Target, a secretion system C-terminal sorting domain-containing protein from Robiginitalea: MKQIYLLLFFMGTFGLAAQQTDAVAGSGEARIRLHPNPATANVVYIESDSAAPKTVRVYDLFGKVVLERRLSGDALAIDLLVPGVYMVRVEQKGRYATKKLVVR

Starting nanobody, numbered sequentially along the chain: QVQLVESGGGLVQAGDSLTLSCAASGRTSSIFLMGWFRQHPGKEREFVASIFWSDGDTYYADSVKGRFTISRDDVKNMVYLQMNSLKPEDTAVYYCAAVIEEGGILTLGDYLYWGQGTQVTVSS

Structure prediction before any mutation:
């Protein structure tokens, strides 16, 4: 039997969900560029001002994580993504950014 | 640290129109998108419509395309759902949702905010 409580928590949380925030040095919005967008090939590039690794999560419009990667460079393989609209969350050095990604 | 308050739900007849409103308050300067989900009795929450804050682009579930329109007032941090040609199948609790790109390191899944929901009932 699948453990559906995690999926229900992510998709069906009731009322006011508790917000959990860790205090970490270097917080704030990351300056990133995501290109090409729209994406027409199997790779997009996530560029920033830092060479530090990036943790990347891609969400569909339903809020489901459909791709998760830790990148040491800029290239994100997206061959597993069907055409559609996605939200890309990038975390680097305690900073984050969210970008729309259109896959064609 | 965003609060969402839905309003505008009610009982209507098939074919009627209804407008839902969602007011966002708190730390709203970093809204990435806002949208609407709905939950039918005994079912999981499903996507209805969304609007991206940066470019105003809108997206709809197939079941509501052509009948529902999402819009925003980014000065007032409001999002609206105009629902036309309502059907009994549209009966659900409608939830406003927001995605925030706010600073700080967050644990998995922590940047999605929900309102309390507003009931829409469409009688035949």
């Amino acid at each position: 039997m699948k453990q559906i409580y995690l999926l229900l928590f992510f998709m069906g949380t009731f009322g006011l969900a508790a917000q959990q925030t860790d205090a970490v040095a270097g917080s704030g919005e990351a300056r990133i560029r995501l290109h090409p967008n729209p994406a027409t090939a199997n790779v997009v590039y996530i560029e920033s001002d830092s060479a530090a690794p990036k943790t990347v999560r891609v969400y569909d419009l339903f809020g489901k994580v459909v791709l998760e990667r830790r990148l040491s460079g800029d290239a994100l393989a997206i061959d597993l993504l069907v055409p559609g609209v996605y939200m890309v969350r990038v975390e680097q050095k305690g900073r984050y950014a969210t970008k729309k990604l259109v896959v064609r | 640290q965003v609060q969402l308050v839905e309003s505008g739900g009610g009982l209507v007849q098939a074919g009627d129109s209804l407008t839902l409103s969602c007011a966002a308050s708190g730390r709203t300067s970093s809204i990435f998108l806002m949208g609407w989900f709905r939950q039918h009795p005994g079912k999981e929450r499903e996507f209805v419509a969304s609007i991206f804050w940066s470019d105003g682009d809108t997206y709809y579930a197939d079941s509501v395309k052509g009948r529902f329109t999402i819009s925003r007032d980014d000065v007032k941090n409001m999002v609206y759902l105009q629902m036309n040609s309502l059907k009994p199948e549209d009966t659900a609790v409608y939830y406003c949702a927001a995605v925030i790109e706010e600073g700080g390191i967050l644990t998995l899944g922590d940047y999605l905010y929900w309102g309390q929901g507003t009931q829409v009932t469409v009688s035949s």

The site spans target strands carrying Tyr59, Val85, Met87, Arg89 and Arg95 to Lys100, plus loop residues including Glu29, Leu61, Phe62, Gly63 and Gly94. The binder meets it with all three CDRs and with framework Phe37 and Phe47. All structures and binding changes here are computed, not measured. Each design is built on and compared with the template, the best sequence so far.

If I100L and Y111L are made in CDR3, the binder is predicted to bind better. Ile100 only grazes target Arg89, whereas Leu100 hydrogen-bonds to Thr98 through backbone. Leu111 keeps the tyrosine's packing against target Tyr59 and Arg89 and adds Met87, a natural partner for an aliphatic side chain. The pose shifts, and binder Leu33 leaves Met87. Neither substitution can be credited alone, and both enter the template.

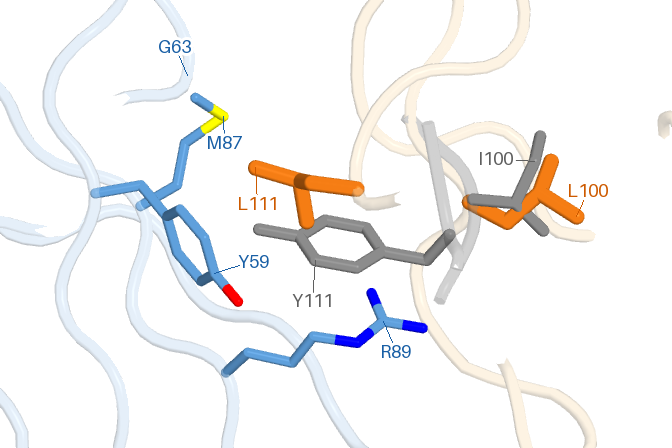
I100L and Y111L near target Tyr59, Met87 and Arg89, with the old binder laid onto the new pose, old side chains gray, new ones orange and target residues blue. The close-ups each come from a single predicted structure, whose polar contacts are dashed; the text counts only contacts that most of the models share.

The predicted consequence of Y59N with G104N is greatly weakened binding. In the template, the binder's Tyr59 in CDR2 rests on target Leu61 and Val85, while Gly104 in CDR3 brushes Tyr96. The variant has no reliable pose. Small, polar asparagine may cover that hydrophobic patch poorly, or the loop may need its glycine.

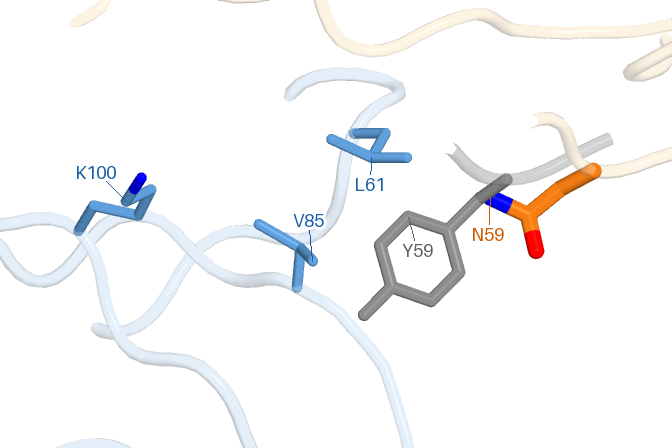
Y59N beside target Leu61, Val85 and Lys100.

Under Y59M and G104I, the modelled interface becomes much weaker. Hydrophobic replacements at the same positions also leave the binder's placement uncertain. The ring against target Leu61 and Val85 may matter, as may glycine's backbone freedom, but these paired changes cannot separate the two.

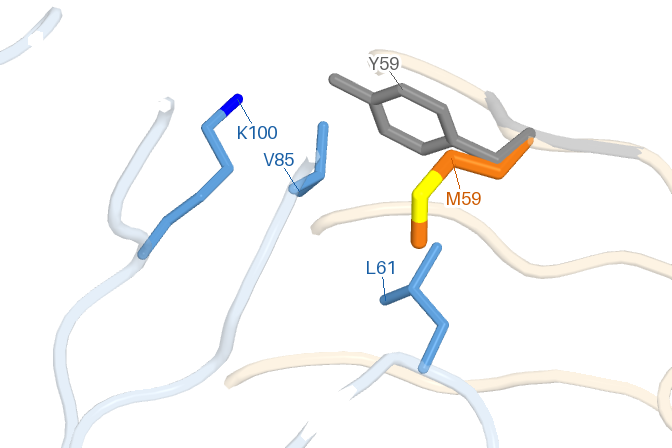
Y59M laid onto the template's pose, near target Leu61, Val85 and Lys100.

In the F32Y variant, predicted recognition of the target is far poorer. Phe32 in CDR1 sits against target Met87, Thr98, Lys99 and Lys100, and with tyrosine the model finds no convincing arrangement. Only a hydroxyl is added, suggesting that this spot lacks room or a partner for it.

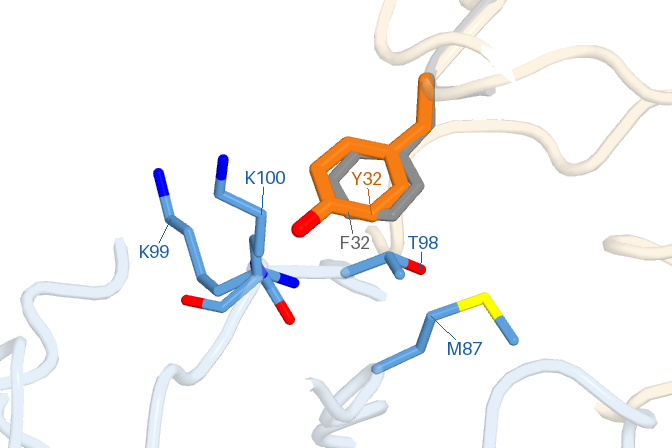
F32Y laid onto the template's pose, among target Met87, Thr98, Lys99 and Lys100.

All told, the E102P variant is expected to bind more weakly. Glu102 in CDR3 lies near the like-charged target Glu29, yet removing that charge brings no benefit, and the pose becomes uncertain. Proline restricts the backbone and lacks an amide hydrogen, which may distort this stretch of the loop.

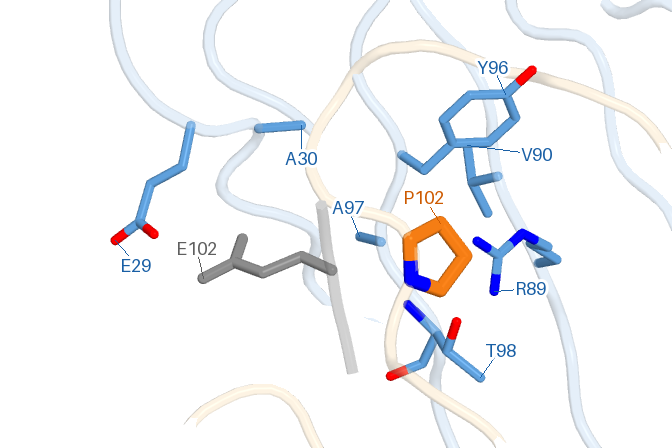
E102P laid onto the template's pose, near target Glu29, Tyr96, Ala97 and Thr98.

If F32Y is combined with D55Q, the binder is predicted to bind much worse. Neutral glutamine cannot keep the salt bridge from Asp55 in CDR2 to target Lys100, and no dependable pose emerges. Since F32Y alone is already very damaging, this design says little about position 55.

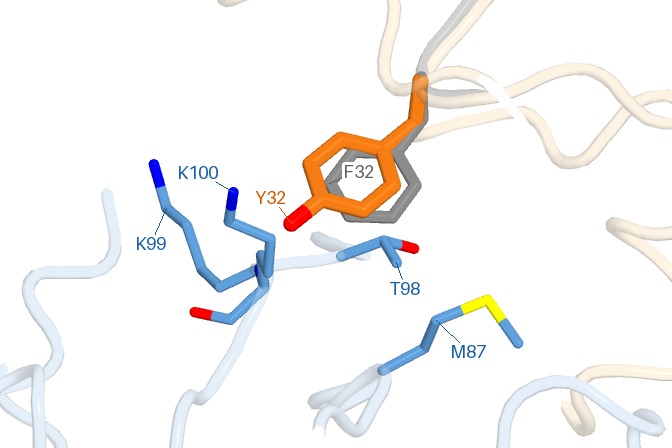
F32Y from the paired design, laid onto the template's pose by target Met87, Thr98, Lys99 and Lys100.

The computed consequence of D57E with T107P is strengthened binding. Glu57 in CDR2 preserves the aspartate's salt bridge to target Lys100, while position 107 in CDR3 has no stable contact before or after. The pose shifts, but these contacts do not explain the gain. Glutamate's longer reach or a stiffer loop could contribute. Both substitutions are carried forward.

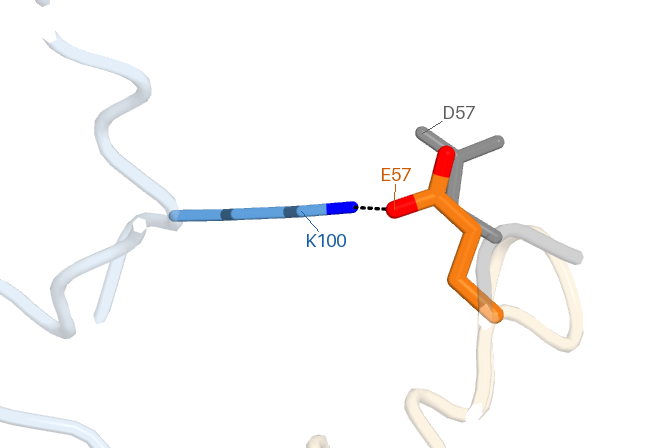
D57E beside target Lys100.

Under E102F and G103F, the predicted interface becomes far weaker. Glu102 lightly touches target Glu29 and Arg95 to Ala97, and Gly103 pairs its backbone with that of Tyr96. In the shifted pose, Phe102 merely grazes Arg89, and Phe103 leans on Gly28, Glu29 and Tyr96 without that hydrogen bond. Binder Leu100 and Glu101 also lose their bonds to Thr98, and Ile105 leaves Gly94. Fresh packing, including some by binder Leu33 and Leu108, apparently cannot replace CDR3's pairing with the target strand.

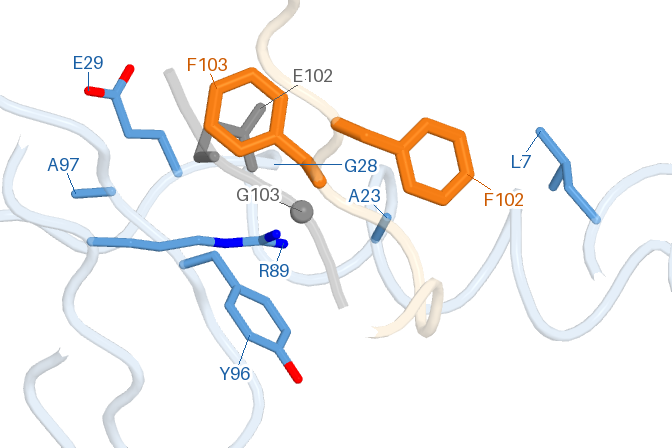
E102F and G103F near target Gly28, Glu29, Arg89 and Tyr96.

In the F52P variant, modelled recognition is much poorer. Phe52 in CDR2 covers target Leu61, Val85, Met87 and the side of Lys100. With proline, the binder cannot be placed reliably, plausibly because the small ring leaves this patch uncovered and constrains the backbone.

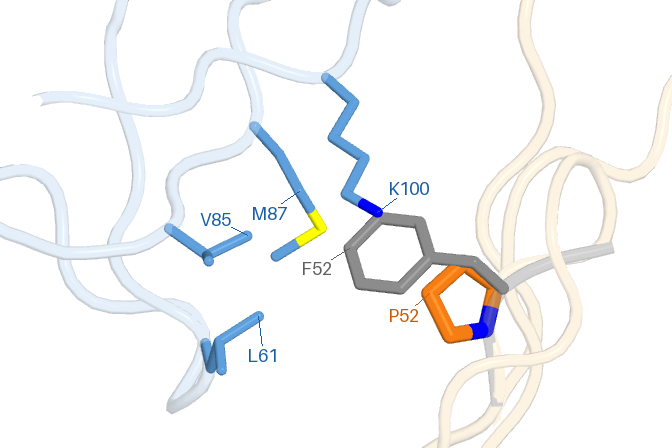
F52P laid onto the template's pose, facing target Leu61, Val85, Met87 and Lys100.

All told, the L112F variant is predicted to bind much more strongly. Leu112 in CDR3 makes no lasting contact, but in a shifted pose Phe112 settles against target Phe62 and Gly63. The larger ring probably reaches a surface that leucine cannot, with an aromatic neighbor in Phe62 and no side chain at Gly63 to obstruct it. L112F joins the template.

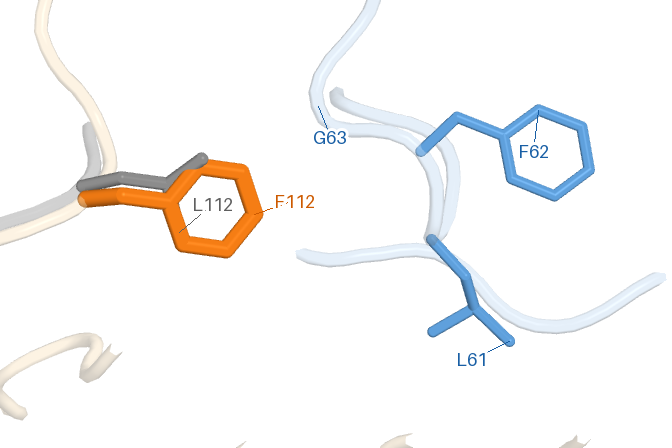
L112F beside target Leu61, Phe62 and Gly63.

If F52G is made, the binder is expected to bind far worse. The side chain that covers target Leu61, Val85, Met87 and Lys100 is gone, and no trustworthy pose remains. With flexible glycine faring as badly as rigid proline, the missing ring is the likely common cause.

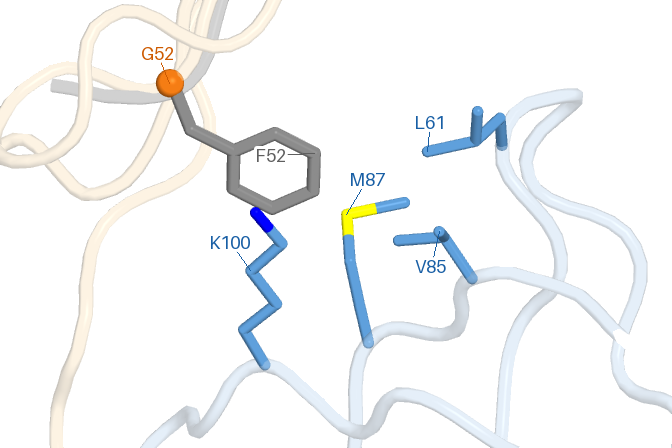
F52G laid onto the template's pose, facing target Leu61, Val85, Met87 and Lys100.

The modelled consequence of F112N with Y113W is sharply weakened binding. Asn112 gives up the packing on target Phe62 and Gly63, and neither Tyr113 nor Trp113 holds a contact. As the pose moves, backbone hydrogen bonds from binder Leu100, Gly103 and Ile105 to target Thr98, Tyr96 and Gly94 disappear, although Glu101 picks up one to Thr98. Losing Phe112 is a plausible cause, but Trp113 may share the responsibility.

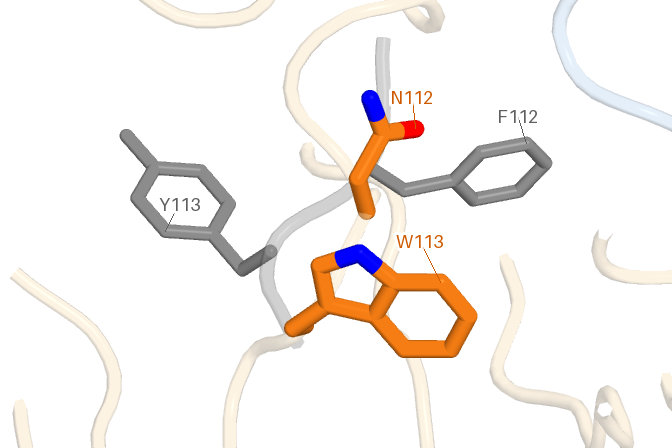
F112N and Y113W, with the old binder laid onto the new pose and no target residue near enough to draw.

Under F52W and D110E, the computed interface becomes weaker. Trp52 touches the same target residues as Phe52, and Glu110 in CDR3 retains the backbone-mediated hydrogen bond of Asp110 to target Arg89. The contacts therefore leave the decline unexplained, though either larger side chain might cause the accompanying shift in pose.

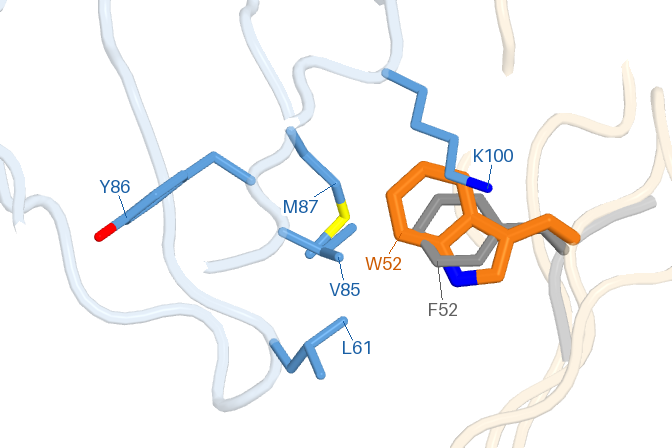
F52W against target Leu61, Val85, Met87 and Lys100.

In the F52Q variant, recognition is predicted to be far poorer. Gln52 hydrogen-bonds to target Lys100 and lies against it, but abandons Leu61, Val85 and Met87. The binder shifts, its Ile105 losing hold of target Gly94 while its Leu108 meets Glu91. A polar bond seems a poor exchange for hydrophobic cover here.

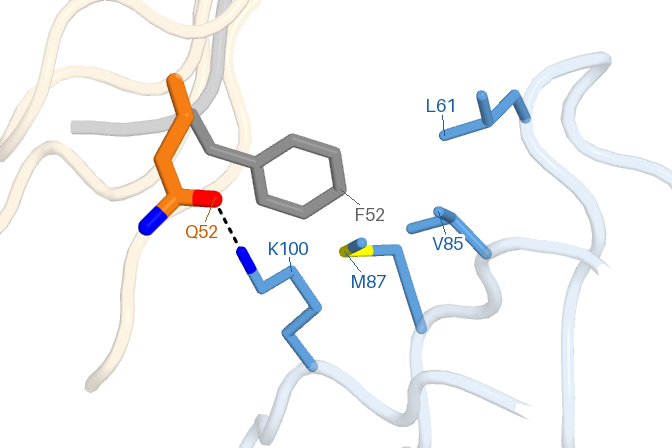
F52Q near target Leu61, Val85, Met87 and Lys100.

All told, the V99W variant is expected to bind much more weakly. Val99 in CDR3 only skims target Met87, Arg89 and Thr98, whereas Trp99 presses on target Tyr59 and Met87. In the altered pose, binder Leu33 reaches Met87, the binder's Tyr59 trades Leu61 for Lys100, and Leu100 and Glu101 lose their backbone bonds to Thr98. The bulky ring appears to wedge CDR3 off the strand.

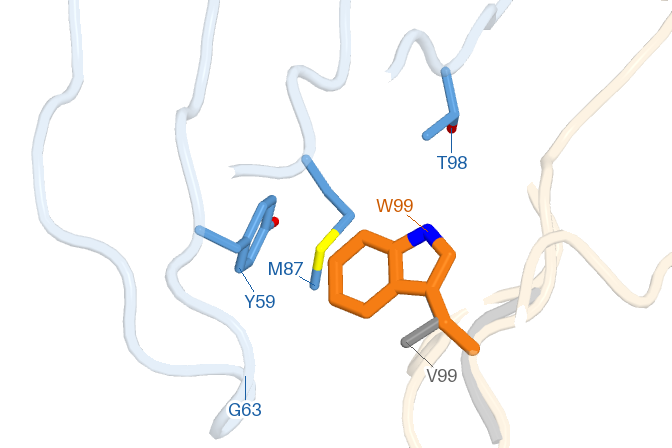
V99W near target Tyr59, Met87 and Thr98, with the old binder laid onto the new pose.

If E57W and F112S are made, predicted binding is far worse. Tryptophan removes the charge that pairs with target Lys100, and serine removes the ring that lies on Phe62 and Gly63. The complex has no well-defined pose, and either loss could be responsible.

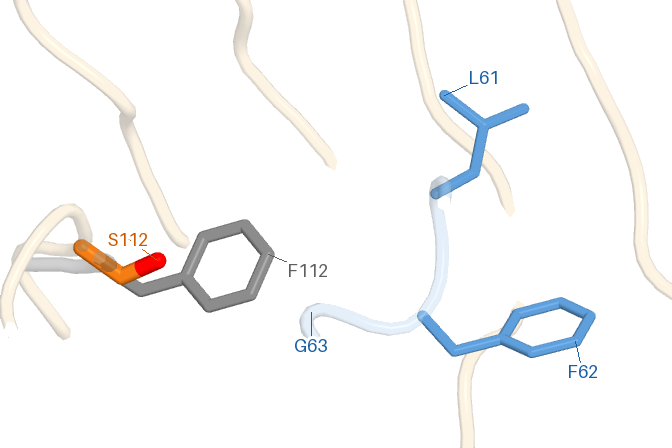
F112S laid onto the template's pose, near target Leu61, Phe62 and Gly63.

The expected consequence of L111H is weakened binding. His111 contacts target Tyr59 and Met87 just as leucine does, but its polar ring probably suits that hydrophobic surface less well. The pose also shifts, bringing binder Glu101 against the like-charged target Glu29.

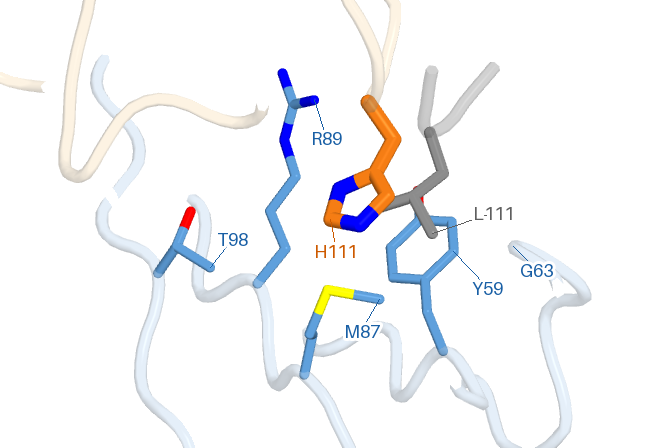
L111H near target Tyr59, Met87 and Arg89.

The best design overall carries D57E, I100L, T107P, Y111L and L112F. It has a confidently modelled interface and is predicted to bind far better than the starting nanobody.

Final sequence: QVQLVESGGGLVQAGDSLTLSCAASGRTSSIFLMGWFRQHPGKEREFVASIFWSDGETYYADSVKGRFTISRDDVKNMVYLQMNSLKPEDTAVYYCAAVLEEGGILPLGDLFYWGQGTQVTVSS

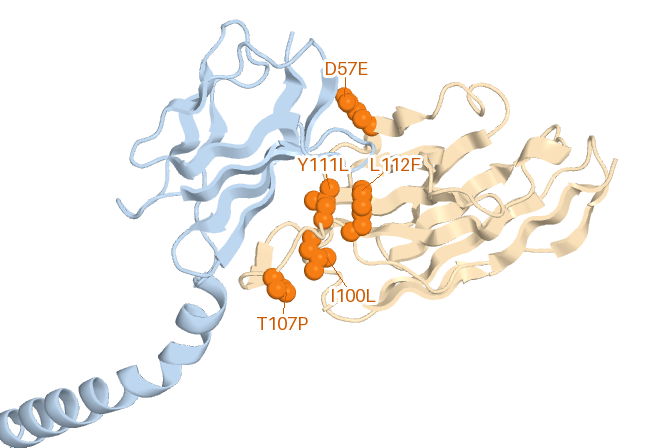
The final complex, with the target pale blue, the binder pale orange and side chains that differ from the start as orange spheres.

For this target, the predictions favor closely fitted hydrophobic cover. Binder Phe32 lies over target Met87 and Thr98 to Lys100, Phe52 over Leu61, Val85 and Met87, and Leu111 against the target's Tyr59 and Met87. Phe112 joins framework Phe37 and Phe47 around target Phe62. The binder's Tyr59, on Leu61 and Val85, also looks worth keeping, though it is only ever changed together with Gly104.

The favored polar contacts are salt bridges from binder Asp55 and Glu57 to target Lys100, and backbone hydrogen bonds from CDR3 positions 100, 101, 103 and 105 along target Thr98, Tyr96 and Gly94. In the final model, binder Glu102 also pairs with target Arg95, despite lying near Glu29, and Asp110 hydrogen-bonds to Arg89.

The predictions argue against a hydroxyl on the ring at binder position 32, small or polar residues at 52, histidine at 111, proline at 102 and giving up the ring at 112. They also disfavor bulky aromatics at 99 or at 102 and 103 together, where added packing comes at the cost of CDR3's backbone pairing with the target.